# Substitutions in a nanobody designed against a Weissella protein

The target is the IrrE N-terminal-like domain-containing protein from Weissella.

Target sequence: MEECYLDLIRDLYRKSDTELFLSEKLSSETPSFYDPIKNKAVINSNYHKKHGYIGFACIHELGHGENRNKFPFAIRPFNEYDGSDSAERAANEFAINAYLHHHFENGGRKNWKEVIDTYDIPYSLDYLVIELMNDRK

Starting nanobody, numbered sequentially along the chain: QVQLVESGGGLVQAGGSLRLSCAASGSTDSVQFMGWYRQAPGKERELVAAISLLFGATYYADSVKGRFTISRDNAKNTVYLQMNSLKPEDTAVYYCAAIDLARRRIYWGQGTQVTVSS

Predicted starting complex, target first:
């Protein structure tokens, strides 16, 4: 399972223009982020050792890279944090859809808890996993 | 909390130069980008230049490319905007910004006036 999961991440980055950059030097309190100038997903291993979800973070930040033309960095400052940011929702949708595709291609059942547990998705996103799973019909 | 202290604005003749400085203090370990925005009367605030603190990569708006240079010192908590070949259309309040992309927060300075006379 862990190997299958890592292979998905490698495959997604191989097919993209976005580079995965693993950092071991950032503060454990700094979440991962997408660098739009370099088109790099910066994954902070120190943060995820403490807080989990490194696999989800890898694909989430890739989602920012895939969506970069829809949400250009230079146009608007973001002022709010409450989960309503359309760029953040789009990155979450990208990650969850990538996991759903992989899950069903590998014979997985239509079971949202199984998806969350298999791919170590934050449970705070259960509503979005459910929504996107139902939309696949 | 991040505090930003700007300096270096003023009145300058067209074709002249100014150097803006911005020192950041406080909880800066979460800041990934620093940059400069500007706002002319009746217009929206626009990004002029930015620098990635991790990679040193720079961004410039098309209107300032080749004339403005963003840089940082070795302490990484201070950035500069060297503005050369200034034009009257560069007249604006220039705001330093520190950007925490991870938490989607922008910290703003109070702004410094740049006025370019013909």
């Amino acid at each position: 399972m862990e190997e299958c999961y890592l292979d998905l991440i490698r495959d997604l980055y191989r097919k993209s223009d976005t580079e995965l950059f693993l950092s071991e030097k950032l503060s454990s309190e700094t979440p991962s982020f997408y660098d739009p100038i370099k088109n790099k997903a910066v994954i902070n291993s120190n943060y995820h050792k403490k807080h989990g979800y490194i696999g989800f973070a890898c694909i989430h930040e890739l989602g920012h890279g895939e969506n970069r033309n829809k949400f250009p960095f230079a146009i608007r400052p973001f002022n709010e944090y409450d989960g309503s940011d359309s760029a953040e929702r789009a990155a979450n949708e990208f990650a969850i859809n990538a996991y759903l595709h992989h899950h069903f291609e590998n014979g997985g059942r239509k079971n949202w808890k199984e998806v969350i547990d298999t791919y170590d998705i934050p449970y705070s996103l259960d509503y979005l996993v459910i929504e996107l799973m139902n939309d696949r019909k | 909390q991040v505090q930003l202290v700007e300096s270096g604005g003023g009145l300058v003749q067209a074709g002249g130069s100014l150097r803006l400085s911005c020192a950041a203090s406080g909880s800066t370990d979460s800041v990934q980008f620093m940059g400069w925005y500007r706002q002319a009367p009746g217009k929206e605030r626009e990004l002029v230049a930015a620098i990635s603190l991790l990679f040193g990569a720079t961004y410039y708006a098309d209107s300032v490319k080749g004339r403005f240079t963003i840089s940082r010192d070795n302490a990484k908590n201070t950035v500069y905007l060297q503005m050369n070949s200034l034009k009257p259309e560069d007249t604006a309040v220039y705001y330093c910004a520190a950007i925490d992309l991870a938490r989607r927060r922008i910290y703003w300075g109070q702004g410094t006036q740049v006025t370019v006379s013909s």

All structures and outcomes here are model predictions, and none has been checked by experiment.

## Variant 1

What do A50W in CDR2 and D100I in CDR3 do to the starting design?

Result: Predicted binding is much weaker. Binder Ala50 only grazes target Ile37, and binder Asp100 has no stable partner. The variant cannot be placed reliably on the target. Tryptophan may be too bulky here, though losing the aspartate could also matter.

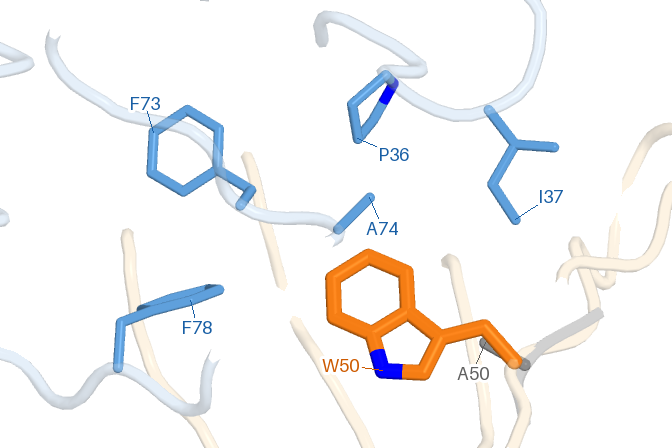
A50W beside target Pro36, Ile37 and Phe73, with the old side chain gray, the new one orange and target residues blue. In every panel, a dashed line is a polar contact in that particular model; the text counts only contacts that most of the models share.

## Variant 2

How does the starting design respond to T58R and Y59W in CDR2?

Result: The pair is predicted to be harmless, but brings no gain and is not kept. Binder position 58 still brushes target Ile37, and Trp59 rests against it as Tyr59 does. Either aromatic ring seems able to cover this hydrophobic side chain.

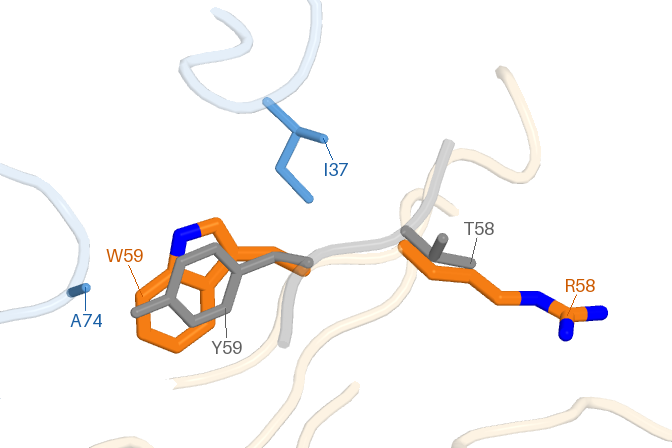
T58R and Y59W with target Ile37 and Ala74.

## Variant 3

What follows from S30N in CDR1 together with F55L in CDR2?

Result: This is expected to be a much weaker binder, and no reliable bound structure emerges. Binder Ser30 hardly reaches target Thr30, whereas binder Phe55 nestles among target Phe21, Asp35, Lys38, Lys40 and Val42. The likelier cause is that leucine cannot replace a broad ring lying against hydrophobic residues and the carbon stems of lysines.

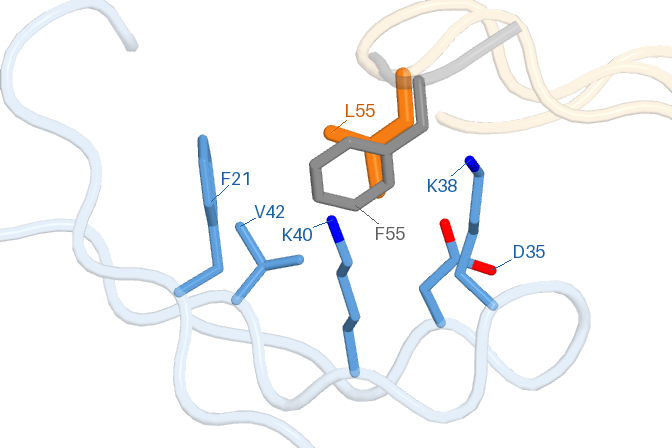
F55L among target Phe21, Asp35, Lys38, Lys40 and Val42.

## Variant 4

How do the CDR2 substitutions A50F and S52D fare?

Result: They are expected to hurt greatly. In the running best, binder Ser52 hydrogen-bonds to target Asp35, while the variant has no dependable placement. Aspartate at 52 would put two negative charges together, and phenylalanine at 50 may crowd target Ile37. Either could be responsible.

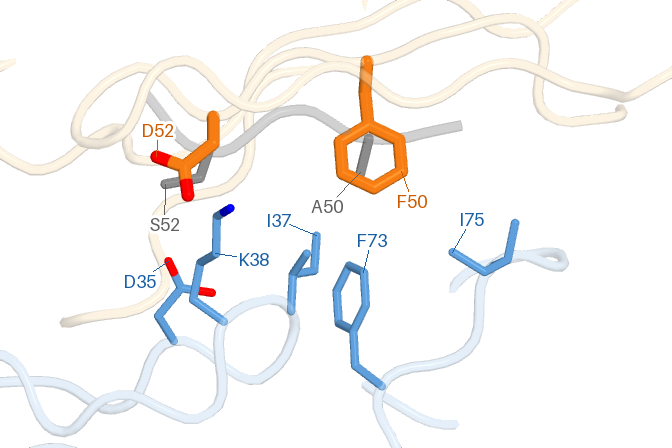
A50F and S52D near target Asp35, Ile37 and Phe73.

## Variant 5

What happens with L54Q in CDR2 and R103Y in CDR3?

Result: Predicted binding is weaker. Binder Leu54 lies against target Phe21 and Val42, but the polar glutamine only skims target Phe21 and Leu26. Binder position 103 trades a hydrogen bond to the backbone of target Glu29 for contact with Pro31. Both the lost hydrophobic packing and the lost bond may contribute.

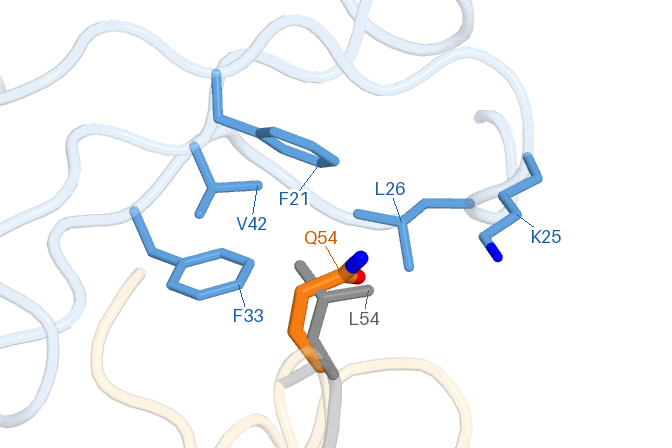
L54Q with target Phe21, Leu26 and Val42.

## Variant 6

What is the effect of F55I in CDR2 with L101Q in CDR3?

Result: The variant is expected to be a much weaker binder. Of the target residues around binder Phe55, isoleucine keeps only Lys38. Nearby, binder Ser52 loses its bond to target Asp35, and binder Leu54 leaves target Val42. Binder Gln101 stays on target Phe33 and adds a hydrogen bond to the Tyr34 backbone, so the missing ring at 55 is the more plausible cause.

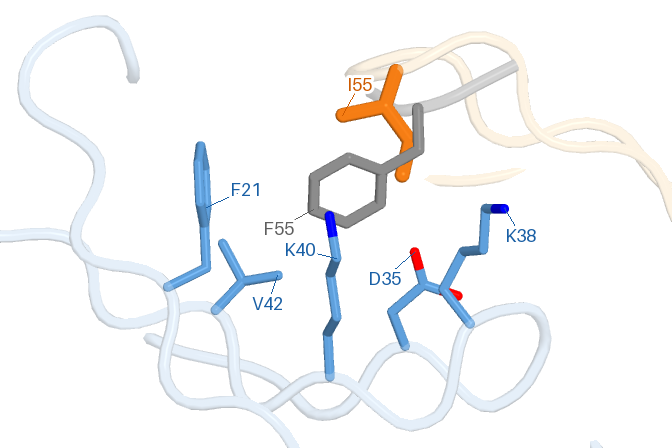
F55I among target Phe21, Asp35, Lys38, Lys40 and Val42.

## Variant 7

How does a variant with A57T in CDR2 and D100S in CDR3 compare?

Result: Its predicted binding is far weaker. Binder Thr57 keeps alanine's contact with target Lys38 but loses Ile37, while position 100 still has no stable partner. Binder Ala102 gains target Phe33, but binder Phe33, Ser52 and Leu54 lose their interactions with target Pro36, Asp35 and Val42, respectively. The branched threonine may displace CDR2, or Asp100 may support the shape of CDR3.

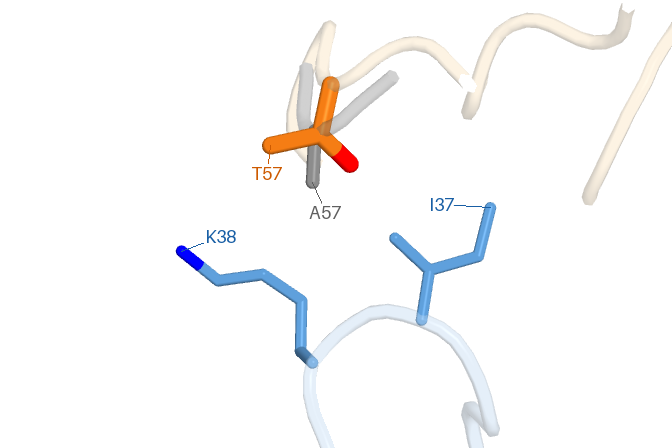
A57T beside target Ile37 and Lys38.

## Variant 8

What do S52T in CDR2 and I106R in CDR3 bring?

Result: They are expected to help, and this variant becomes the running best. Binder Thr52 keeps the hydroxyl bond to target Asp35 and adds packing against Asp35 and Ile37. Binder position 106 moves from target Pro77 and Phe78 to Asn79, a polar neighbour that may suit arginine. Some packing is lost elsewhere, but CDR1 gains hydrogen bonds to target Ser27, Glu29 and Thr30. Neither substitution can be credited alone.

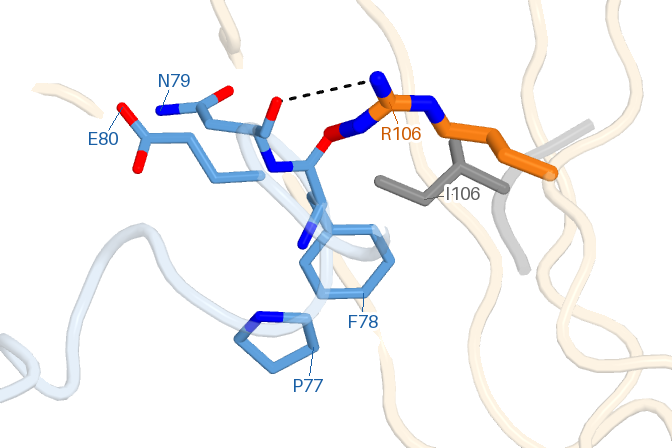
I106R with target Pro77, Phe78, Asn79 and Glu80.

## Variant 9

What happens when Q32M in CDR1 joins T52S and G56D in CDR2?

Result: Predicted binding is stronger, and all three are carried forward alongside Arg106. Binder Gln32 contacts target Phe33, while the flexible, nonpolar methionine also reaches Leu26 and Thr30. The restored binder Ser52 still bonds to target Asp35, and position 56 makes no lasting contact before or after. Wider hydrophobic coverage at 32 is a plausible explanation, though it is not tested separately.

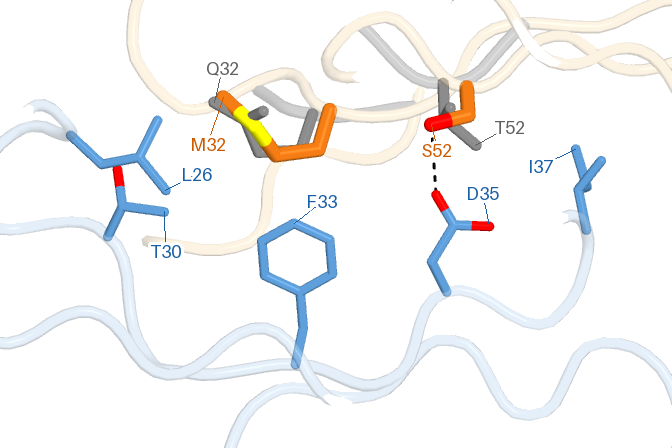
Q32M and T52S with target Leu26, Thr30, Phe33 and Asp35.

## Variant 10

How does the running best respond to F33Y in CDR1 and A50G in CDR2?

Result: The pair is predicted to be harmful. Binder Tyr33 gains a hydrogen bond to target Asp35, but its ring exchanges target Pro36 and Ile75 for Pro77 and Phe78. Binder Gly50 gives up light contact with target Ile37 and Phe73, and the framework picks up target Phe78. The new contacts apparently do not repay the disturbed packing.

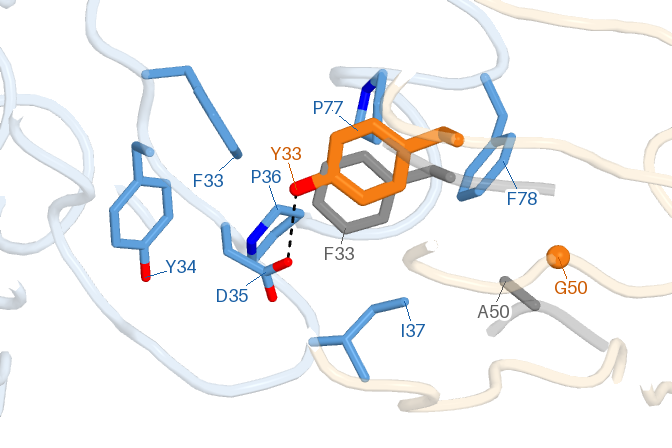
F33Y and A50G near target Asp35, Pro36, Pro77 and Phe78.

## Variant 11

What comes of F55S and Y59S in CDR2?

Result: A much weaker binder is expected, with no trustworthy bound arrangement. In the running best, binder Phe55 fills the site around target Phe21 and Val42, and binder Tyr59 covers target Ile37 and Phe73. Small, polar serines probably leave both surfaces uncovered.

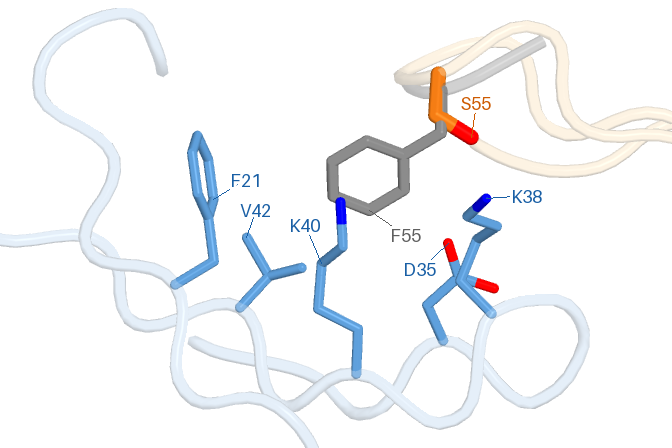
F55S among target Phe21, Asp35, Lys38, Lys40 and Val42.

## Variant 12

How do I99T and L101Y in CDR3 affect the design?

Result: This is expected to be a stronger binder, and it becomes the running best. Binder Thr99 retains target Ile75 and adds Pro77. Binder Tyr101 gives up leucine's contacts with target Thr30 and Pro31, stays on target Phe33 and hydrogen-bonds to the Arg76 backbone. Binder Arg104 also gains target Phe78. Together, the substitutions seem to secure this target loop, with tyrosine offering both a ring and a hydroxyl.

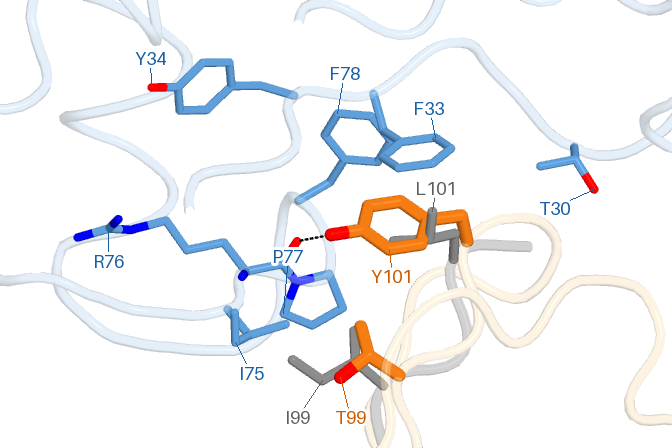
I99T and L101Y with target Phe33, Ile75, Arg76 and Pro77.

## Variant 13

What do S30Y, L54F and R106N, one in each CDR, do together?

Result: They are predicted to be very harmful. Binder Tyr30 gains contacts along target Glu29 to Pro31, and binder Phe54 adds target Leu26 and Phe33. However, binder Asn106 loses arginine's hold on target Pro77 and its hydrogen bond to the Ile75 backbone. The nanobody shifts, and its Phe33 leaves target Phe33 and Ile75. The larger rings may win local contacts at the expense of overall fit.

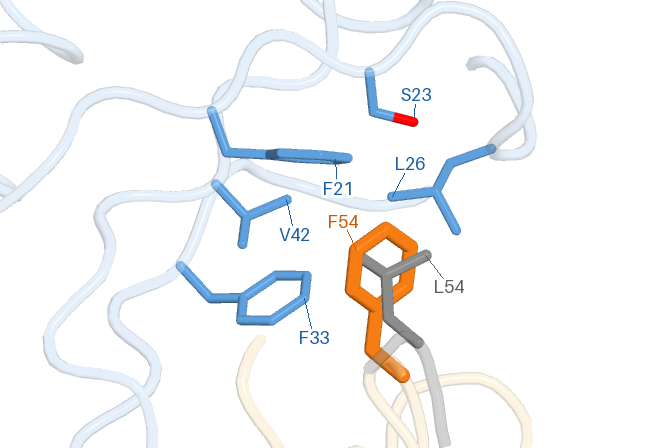
L54F with target Phe21, Leu26, Phe33 and Val42.

## Variant 14

What is the outcome of F33L in CDR1 with Y59R in CDR2?

Result: These substitutions are expected to hurt. Binder Leu33 touches target Ile37 and Phe73 but loses target Phe33, Asp35, Pro36 and Ile75. Binder Arg59 keeps tyrosine's partners and adds a hydrogen bond to the backbone of target Pro36, which points to the smaller side chain at 33 as the likelier problem.

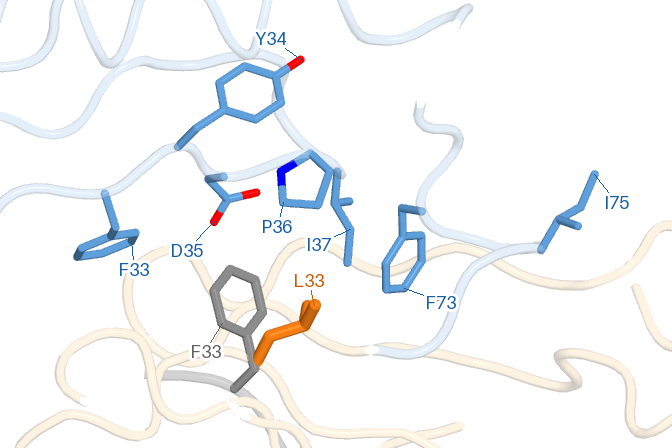
F33L near target Phe33, Pro36, Ile37 and Phe73.

## Variant 15

How do F33P in CDR1 and L54P in CDR2 fare?

Result: Predicted binding is much weaker. Binder Pro33 keeps none of the ring's contacts, and binder Pro54 loses target Phe21 and Val42, merely grazing target Phe33. The nanobody sits differently as well. Proline offers less hydrophobic reach and restricts the backbone, so it may also distort both loops.

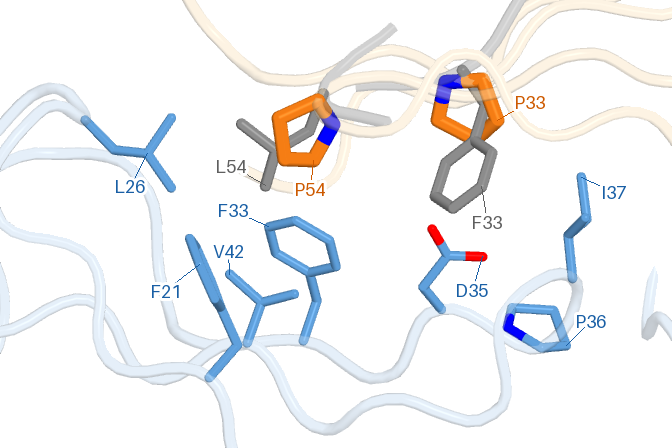
F33P and L54P with target Phe21, Phe33, Pro36 and Val42.

## Variant 16

What follows from S30H in CDR1 and S52Q in CDR2?

Result: The pair is expected to hurt severely. Binder His30 gains packing against target Glu29 and a hydrogen bond to Thr30. Binder Gln52 touches target Asp35 without serine's hydrogen bond, and binder Phe33 and Ala50 both lose target Ile75. Glutamine is probably too long for a site that suits a short hydroxyl side chain.

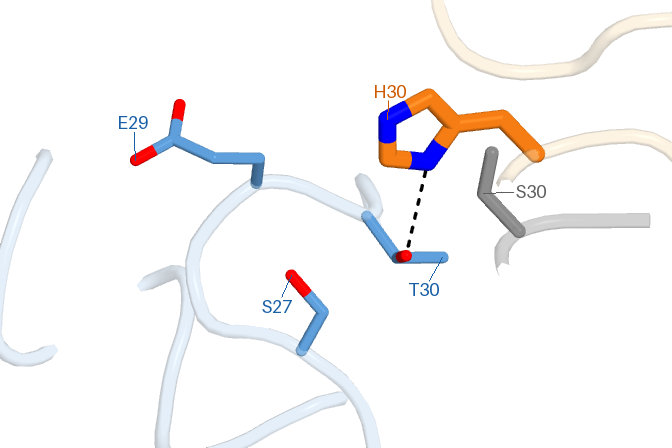
S30H beside target Ser27, Glu29 and Thr30.

## Variant 17

What happens with F33T in CDR1 plus A102I and R104P in CDR3?

Result: This variant is expected to be a far weaker binder. Binder Thr33 only brushes target Ile37. Binder Ile102 trades target Glu29 for Thr30, Pro31 and a hydrogen bond from its own backbone to Asn79, while binder Pro104 trades target Phe78 for Arg76. The nanobody moves, and its Leu54 loses target Phe21. The missing ring probably matters, although a reshaped CDR3 may too.

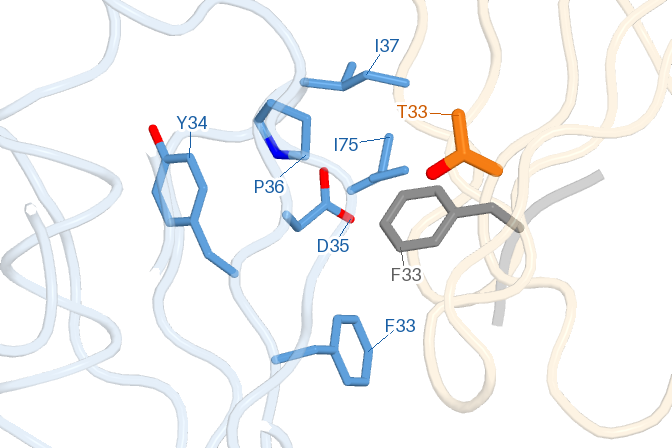
F33T near target Phe33, Asp35, Pro36, Ile37 and Ile75.

## Variant 18

What do S30A in CDR1 and S52A in CDR2 do?

Result: Predicted binding is weaker. Binder position 30 makes only faint contact with target Thr30 either way, while binder Ala52 lacks the hydroxyl that bonds to target Asp35. Since alanine adds no bulk, the lost bond is the simplest explanation.

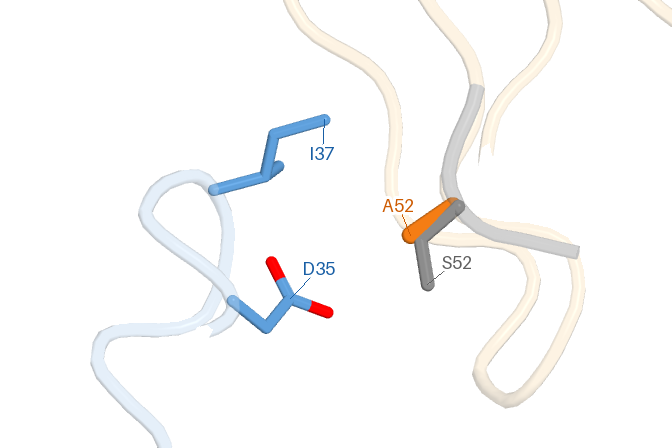
S52A beside target Asp35 and Ile37.

## What the target wants from a binder

The overall best is variant 12, which carries Q32M, G56D, I99T, L101Y and I106R. Its predicted binding is much stronger than that of the starting design, and its interface is modelled with confidence.

Final sequence: QVQLVESGGGLVQAGGSLRLSCAASGSTDSVMFMGWYRQAPGKERELVAAISLLFDATYYADSVKGRFTISRDNAKNTVYLQMNSLKPEDTAVYYCAATDYARRRRYWGQGTQVTVSS

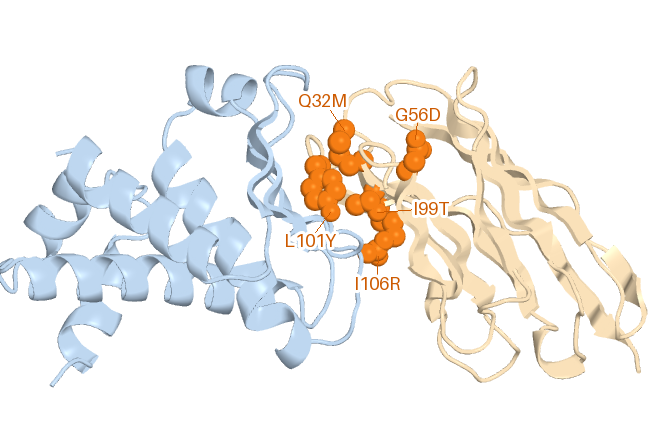
The whole final complex, with the target pale blue, the binder pale orange and side chains that differ from the start as orange spheres.

Because substitutions always come in groups here, preferences at single positions are inferences. The predictions favor a hydrophobic core of binder Phe33, Leu54 and Phe55. The first spans target Phe33, Asp35, Pro36, Ile37 and Ile75, while the other two cover target Phe21 and Val42. Beside them, binder position 52 does best with serine or threonine bonding to target Asp35.

Around this core, the predictions favor binder Met32 against target Leu26 and Phe33, alanines at binder positions 50 and 57, and an aromatic residue at 59 over target Ile37. In CDR3, Thr99, Tyr101 and Arg106 engage the target loop from Ile75 to Pro77, the latter two through hydrogen bonds to its backbone.

The predictions argue against replacing the binder's phenylalanines at 33 and 55 or its leucine at 54, adding bulk at 50 or 57, and placing an acidic or long side chain at 52. New contacts at the edge, such as those from binder position 30, are not expected to make up for a disturbed core.